The target was a bacterial glutaredoxin: MRTLEIELFTSPGCPRCARLRTLVDAYAARARSGVHVCVVDVVAELDRAVELGVRATPALVVDGRLVLTGTPTPARLRSLLDERLGRSRGKRE

The starting design was a nanobody, numbered here sequentially along its chain: QVQLQESGGGLVQAGGSLRLSCAASGSDSKIPVMGWYRQAPGKLRELVAAITSDGSTRYADSVKGRFTISRDNAKNTVYLQMNSLKAEDTAVYYCNAFVRGPGGLIFYWGQGTQVTVSS

Structure prediction before any mutation:
């Protein structure tokens, strides 16, 4: 079973990063399985951030592609991740 | 809005030295991270060196021992001293800054300065 790989690019002293982290953690908990979340310090992973086109923190990268920056509403985040989780599990896109 | 201005590029013979400078304007606070990236023709942009406001540094393996990054926090200016230059160092060098915005860091890039190392 494939796992949806979420990378949350953050920086120190970032209130919006903390809020997005909370939303993403809640999503992963409700999904129960098939979602992996990794928090990435943008300073520690500068090369990867630049390669992915990250222009601000927080940034959400899903399966190696930048999906959004900033902190969306919980409903928008759930919609974006649900769509991608369907692709990851091999269902119709 | 932050603007970055690079200087110090040019043509140099292998074994020579250059010093790049990048001044950031438009920020009245200390910039958390400044650095240098480079891009050679047909290659992806890669990190060369970065320096935090507290002086911590990071270097690409290919430049360790030859390049030195430093900064002047009062001027929001970053420097790259490049010694023992090789042909493979030929690239456009871009200054980069991570600046505090309302909710997190915002990345800024300079226009780039050409460094050409002749053999």

Every structure and outcome below came from computational prediction, and none was measured in an experiment.

Trial 1 changed arginine 100 to leucine and glycine 104 to arginine, both in the binder's CDR3 loop. The variant scored below the starting design. Neither could be placed reliably on the target, so no contacts explained the drop, and the start remained the running best.

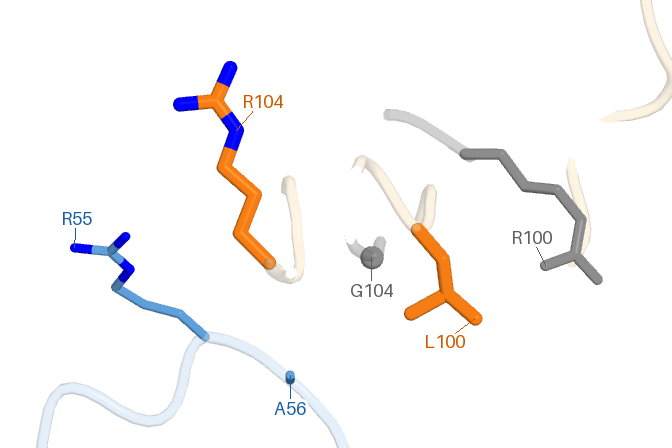
Arginine 100 to leucine and glycine 104 to arginine near target Arg55 and Ala56, with the old binder overlaid on the new pose, old side chains gray, new ones orange and target residues blue. Each close-up shows one of several predicted models, with close polar atoms joined by dashes; the text follows the consensus of the predictions, so the two can differ.

Trial 2 changed isoleucine 106 to asparagine and phenylalanine 107 to proline, further along CDR3. Predicted binding was reduced. Two hydrophobic side chains had been replaced, but the binder's placement was uncertain before and after, leaving the cause open.

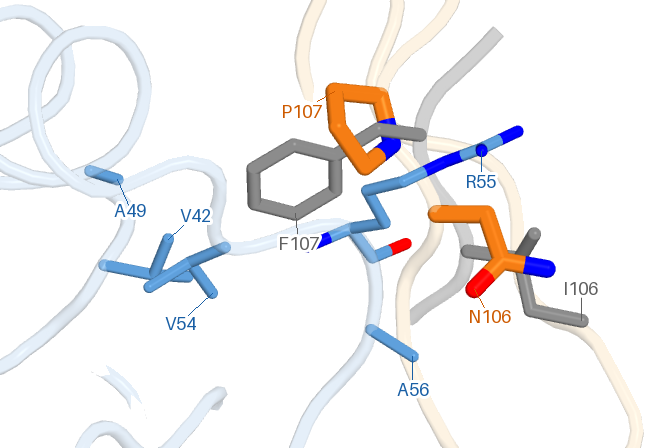
Isoleucine 106 to asparagine and phenylalanine 107 to proline, with target Val42, Ala49, Val54, Arg55 and Ala56.

Trial 3 put two aromatics into CDR3, changing arginine 100 to tryptophan and leucine 105 to tyrosine. Predicted binding was essentially unchanged. The rings did not settle the binder into a defined position, and neither was kept.

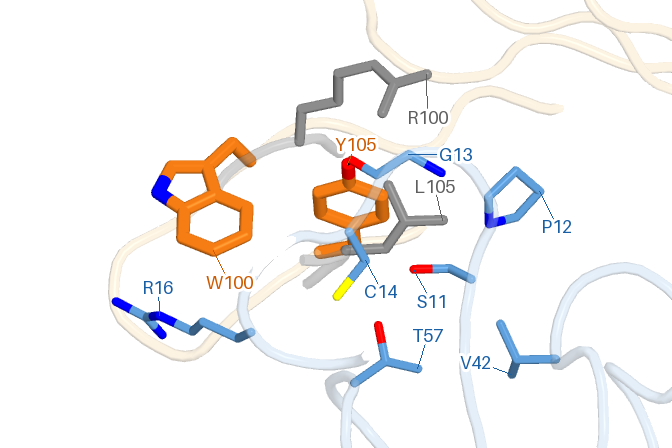
Arginine 100 to tryptophan and leucine 105 to tyrosine, with target Ser11 through Cys14, Arg16, Val42 and Thr57.

Trial 4 changed only leucine 105 to arginine. It scored about level with the running best, although specific contacts now appeared. Arg105 hydrogen-bonded to target Ser11 and to the backbone of Pro12 and Gly13, rested against Cys14, and made a main-chain hydrogen bond with the Thr57 backbone. The contacts did not explain the lack of gain, and the substitution was dropped.

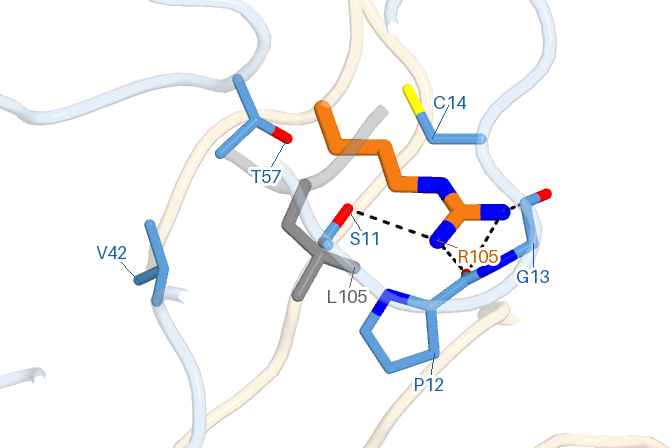
Leucine 105 to arginine, with target Ser11 through Cys14, Val42 and Thr57.

Trial 5 changed leucine 105 to glycine. The modelled interaction got much stronger, and this became the running best. Where the leucine design had no dependable placement, Gly105 hydrogen-bonded through its backbone to both the main chain and the side chain of target Thr57. Having no side chain probably let CDR3 lie closer to this target loop, or bend more easily, than leucine, tyrosine or arginine allowed.

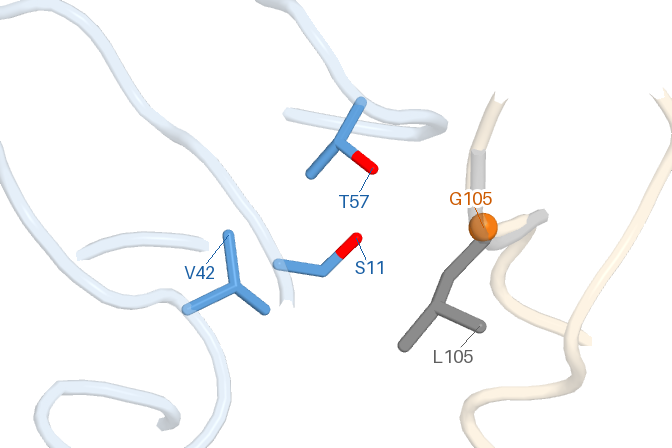
Leucine 105 to glycine, with target Ser11, Val42 and Thr57.

Trial 6 altered the neighbours on either side, glycine 104 to asparagine and isoleucine 106 to alanine. Predicted binding improved, and both were carried forward. Ile106 had only grazed target Arg55 and Ala56, whereas Ala106 sat against Ala56. Position 104 stayed in light contact with target Cys14 and Thr57 and now also brushed Ser11 and Arg16. In the binder's framework, Tyr37 gained a hydrogen bond to target Asp47. The binder may have seated more closely overall, but neither substitution could be credited alone.

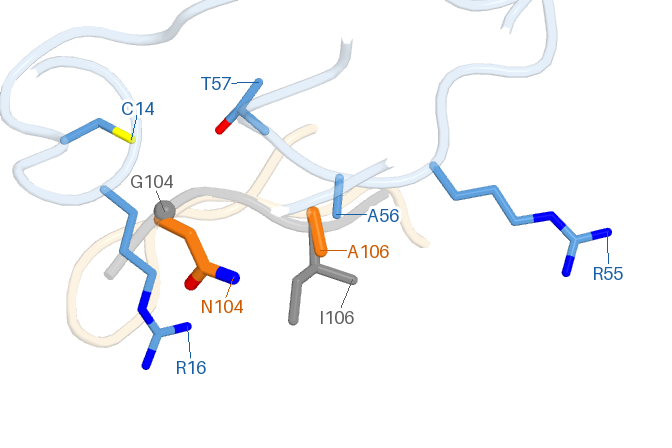
Glycine 104 to asparagine and isoleucine 106 to alanine, with target Cys14, Arg16 and Arg55 through Thr57.

Trial 7 changed phenylalanine 98 to glutamine and alanine 106 to valine in CDR3. The variant scored far below the running best. Phe98 had lain against target Ser11, Val42 and Thr57, and Ala106 against Ala56, but now the binder had no reliable position. Losing the ring's nonpolar surface, crowding Ala56 with a branched side chain, or both could have been responsible.

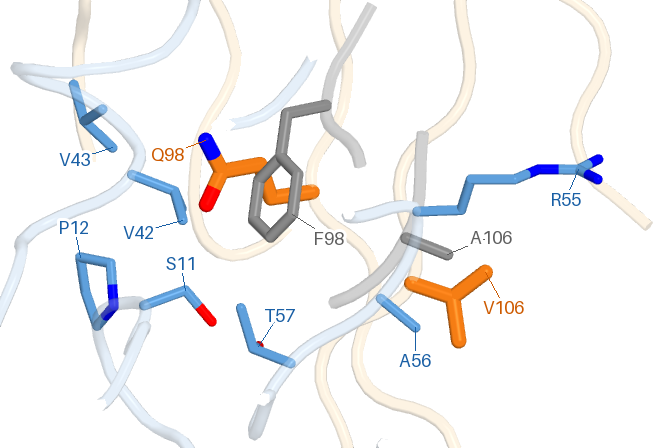
Phenylalanine 98 to glutamine and alanine 106 to valine, with target residues including Ser11, Val42, Ala56 and Thr57.

Trial 8 changed arginine 58 to asparagine in CDR2 and glycine 103 to tyrosine in CDR3. This design was predicted to bind more tightly and became the running best. Tyr103 kept the glycine's main-chain hydrogen bond with target Arg16 and added packing against that residue, as aromatic rings often do with arginine. Binder Arg58 had skimmed target Ala44 through Asp47, while Asn58 made no consistent contact. The new packing was a plausible source of the gain, though the substitutions were not tested separately.

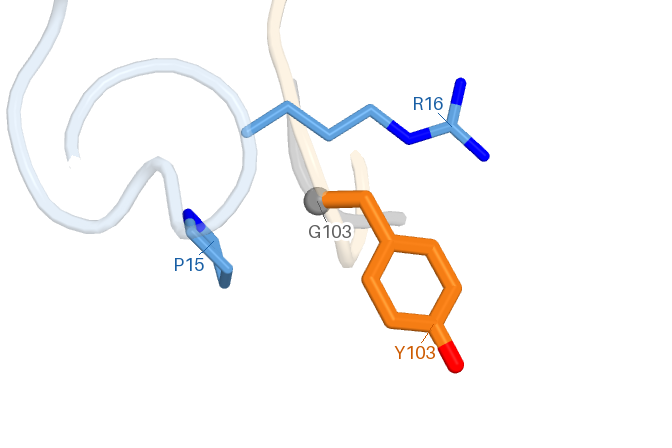
Glycine 103 to tyrosine, with target Pro15 and Arg16.

Trial 9 changed arginine 100 to valine and phenylalanine 107 to glutamine. Predicted binding was sharply reduced. Phe107 had covered a largely hydrophobic target patch formed by helical Val42, Leu46, Ala49 and Val50 and loop residues Val54 and Arg55. Gln107 kept the backbone hydrogen bond and packing with Arg55 and added a hydrogen bond to the Val54 backbone, but lost the remaining packing. Position 100 only brushed the target around Pro12 in either form, so uncovering the patch seemed the likelier cause.

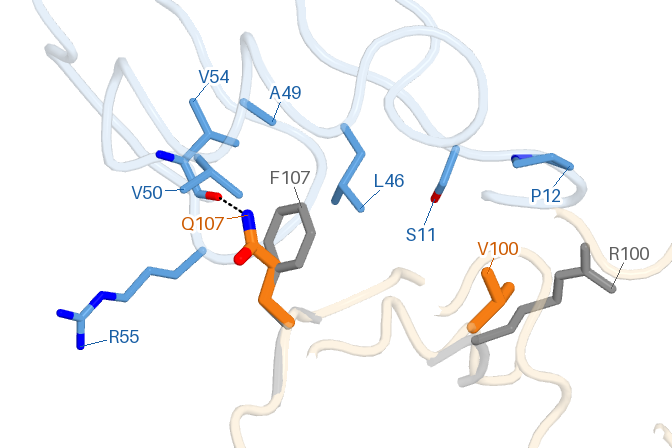
Arginine 100 to valine and phenylalanine 107 to glutamine, with target residues including Pro12, Leu46, Val50, Val54 and Arg55.

Trial 10 changed valine 33 to lysine in CDR1 and phenylalanine 98 to glutamate in CDR3. The modelled interaction got much weaker. Val33 had rested on target Val43 and Leu46, and Phe98 on Ser11, Val42 and Thr57, while the variant could not be placed with confidence. Charges are costly to bury, and this mostly nonpolar surface probably offered them little in return.

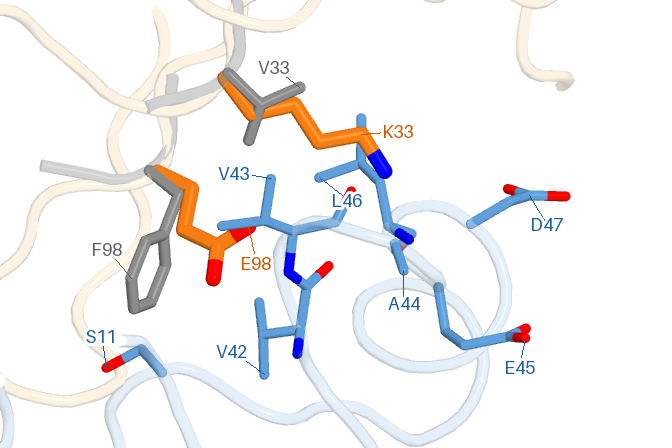
Valine 33 to lysine and phenylalanine 98 to glutamate, overlaid on the earlier design's pose, with target Ser11 and Val42 through Asp47.

Trial 11 changed proline 32 to glycine in CDR1 and threonine 52 to glutamate in CDR2. The pair scored far below the running best. Pro32 had pressed against target Val43, but Gly32 held no lasting contact, and position 52 stayed at the fringe of Val43. Binder Val33 also lost its packing on Val43, and Tyr37 its hydrogen bond to target Asp47. A more flexible CDR1 might have loosened this side of the interface, although the added charge could have contributed.

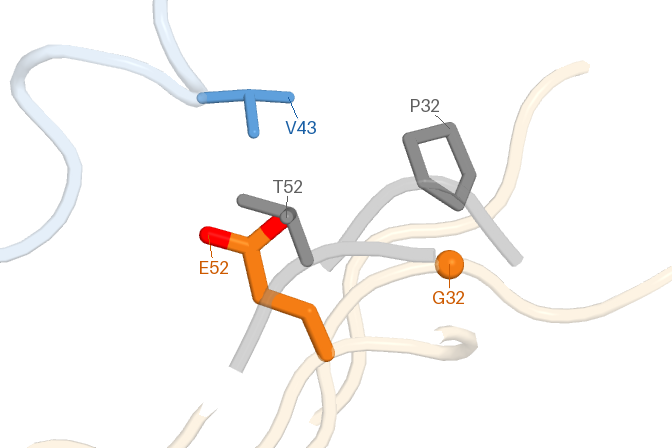
Proline 32 to glycine and threonine 52 to glutamate, with target Val43.

Trial 12 changed phenylalanine 98 to tryptophan and tyrosine 103 to phenylalanine. The variant was predicted to bind far more weakly, which its contacts did not explain. Trp98 still met target Ser11, Val42 and Thr57 and also reached Ala56, while Phe103 preserved the packing and backbone hydrogen bond with Arg16. The larger ring may have fitted poorly, or the tyrosine hydroxyl may have mattered.

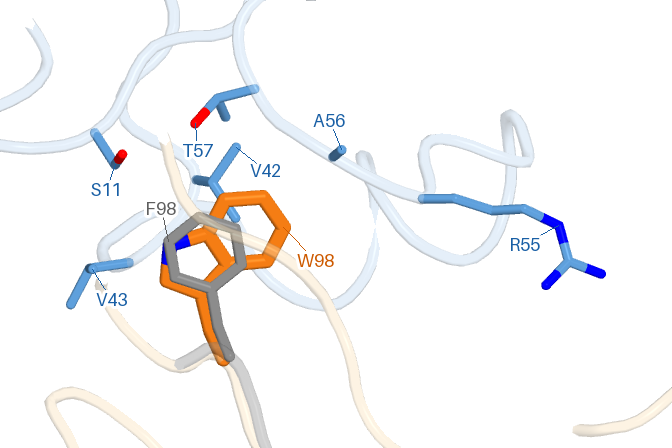
Phenylalanine 98 to tryptophan, with target Ser11, Val42, Val43 and Arg55 through Thr57.

Trial 13 changed phenylalanine 98 to tyrosine and glycine 105 to arginine. Predicted binding was greatly reduced. The running best had Phe98 packed against the target and Gly105 bonded to target Thr57, whereas this variant had no trustworthy placement. Arginine at 105 had already fared much worse than glycine in the starting background, so the loss could not be pinned on the hydroxyl added at 98.

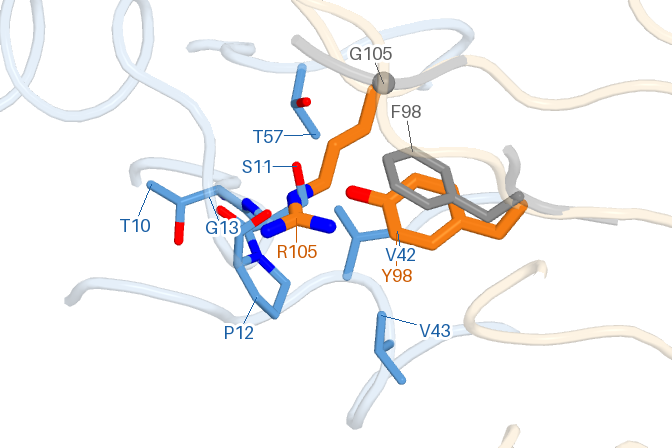
Phenylalanine 98 to tyrosine and glycine 105 to arginine, overlaid on the earlier design's pose, with target Thr10 through Gly13, Val42, Val43 and Thr57.

Trial 14 changed threonine 52 to glutamine in CDR2 and proline 102 to arginine in CDR3. The modelled interaction stayed about the same, and the running best was retained. Gln52 made fuller contact with target Val43 than threonine had, and Arg102, like proline, only skirted Gly13 and Pro15. Both positions appeared to lie at the rim, where long polar side chains could remain partly in water.

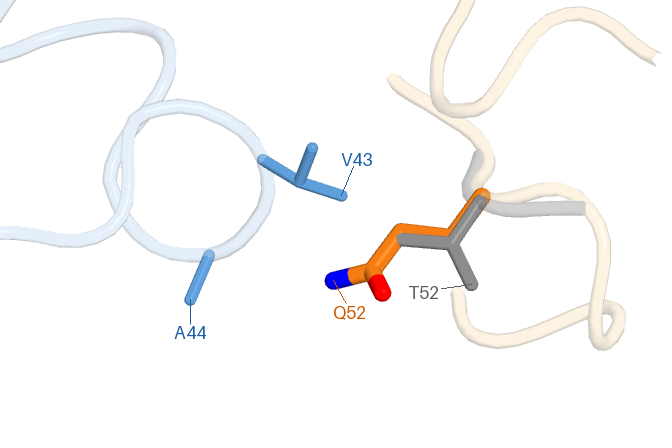
Threonine 52 to glutamine, with target Val43 and Ala44.

Trial 15 changed tyrosine 103 to leucine and phenylalanine 107 to tryptophan. It scored far below the running best. Leu103 kept both interactions with target Arg16 and added packing against Pro15. Trp107 retained its contacts with target Val42, Leu46, Val50 and Arg55 but no longer lay against Ala49 or Val54, and binder Pro32 lost its packing on Val43. This suggested that the bulkier ring fitted the patch less well and shifted the binder, though a cost from losing Tyr103 could not be excluded.

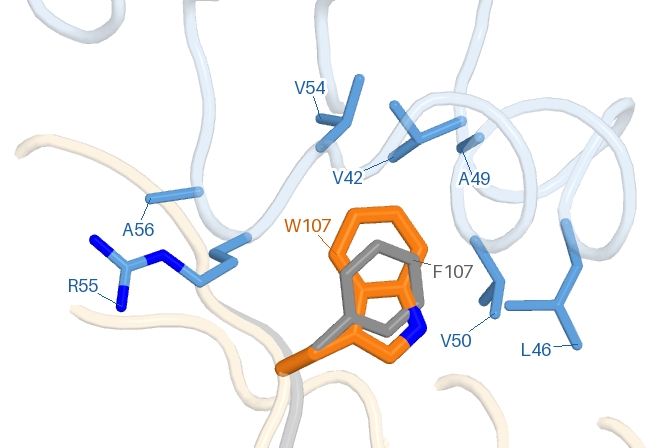
Phenylalanine 107 to tryptophan, with target Val42, Leu46, Ala49, Val50 and Val54 through Ala56.

Trial 16 changed proline 32 to leucine and arginine 100 to glutamine. Predicted binding improved, making this the running best. Leu32 kept the packing on target Val43 and extended it to Pro12. Gln100 hydrogen-bonded to the backbone of Pro12, a residue the arginine had scarcely reached. Both substitutions thus engaged the same target loop, and either or both may have supplied the gain.

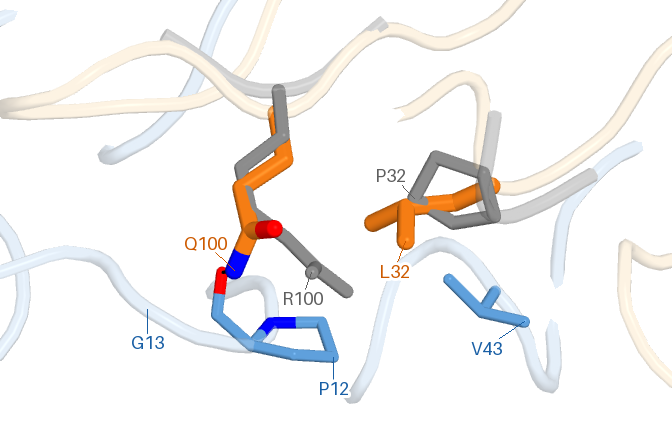
Proline 32 to leucine and arginine 100 to glutamine, with target Pro12, Gly13 and Val43.

The design from trial 16 was the best overall, scoring far above the start with a confidently predicted interface. It had acquired Leu32, Asn58, Gln100, Tyr103, Asn104, Gly105 and Ala106.

Its sequence was: QVQLQESGGGLVQAGGSLRLSCAASGSDSKILVMGWYRQAPGKLRELVAAITSDGSTNYADSVKGRFTISRDNAKNTVYLQMNSLKAEDTAVYYCNAFVQGPYNGAFYWGQGTQVTVSS

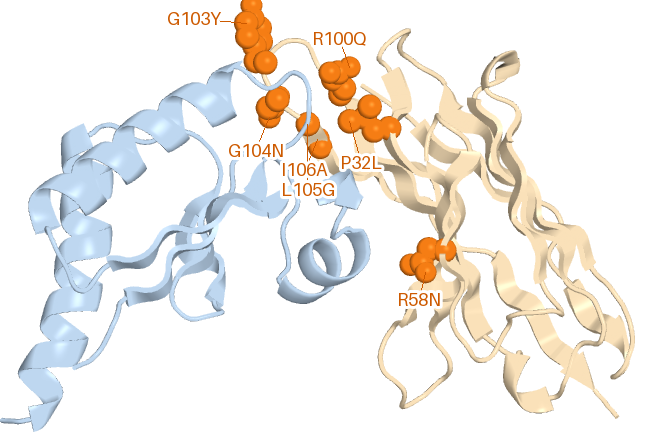
The whole final complex, with the target pale blue, the binder pale orange and side chains that differ from the start as orange spheres.

The predictions favored a binder that covered the target's hydrophobic helical surface with well-sized nonpolar side chains. Binder Phe107 lay across Val42, Leu46, Ala49, Val50 and nearby Val54, Phe98 met Ser11, Val42 and Thr57, and Leu32 and Val33 covered Val43. From the framework, Tyr37 and Trp109 rested on target Val50, while Tyr37 hydrogen-bonded to Asp47 and binder Leu47 lay against that aspartate.

Along the target loop from Arg55 to Thr57, the predictions favored small residues and backbone hydrogen bonds. Glycine at binder position 105 gave the only gain traced to a single substitution. Beside it, Ala106 fitted against target Ala56, and in the final model Asn104 and Phe107 bonded to the backbones of Thr57 and Arg55, respectively. Tyrosine at 103 against target Arg16 and glutamine at 100 bonded to Pro12 completed the interface. The changes to avoid, judged mostly from paired substitutions, were polar or charged residues at 33, 98 and 107, tryptophan in place of either phenylalanine, glycine at 32, and bulk at 105 or 106.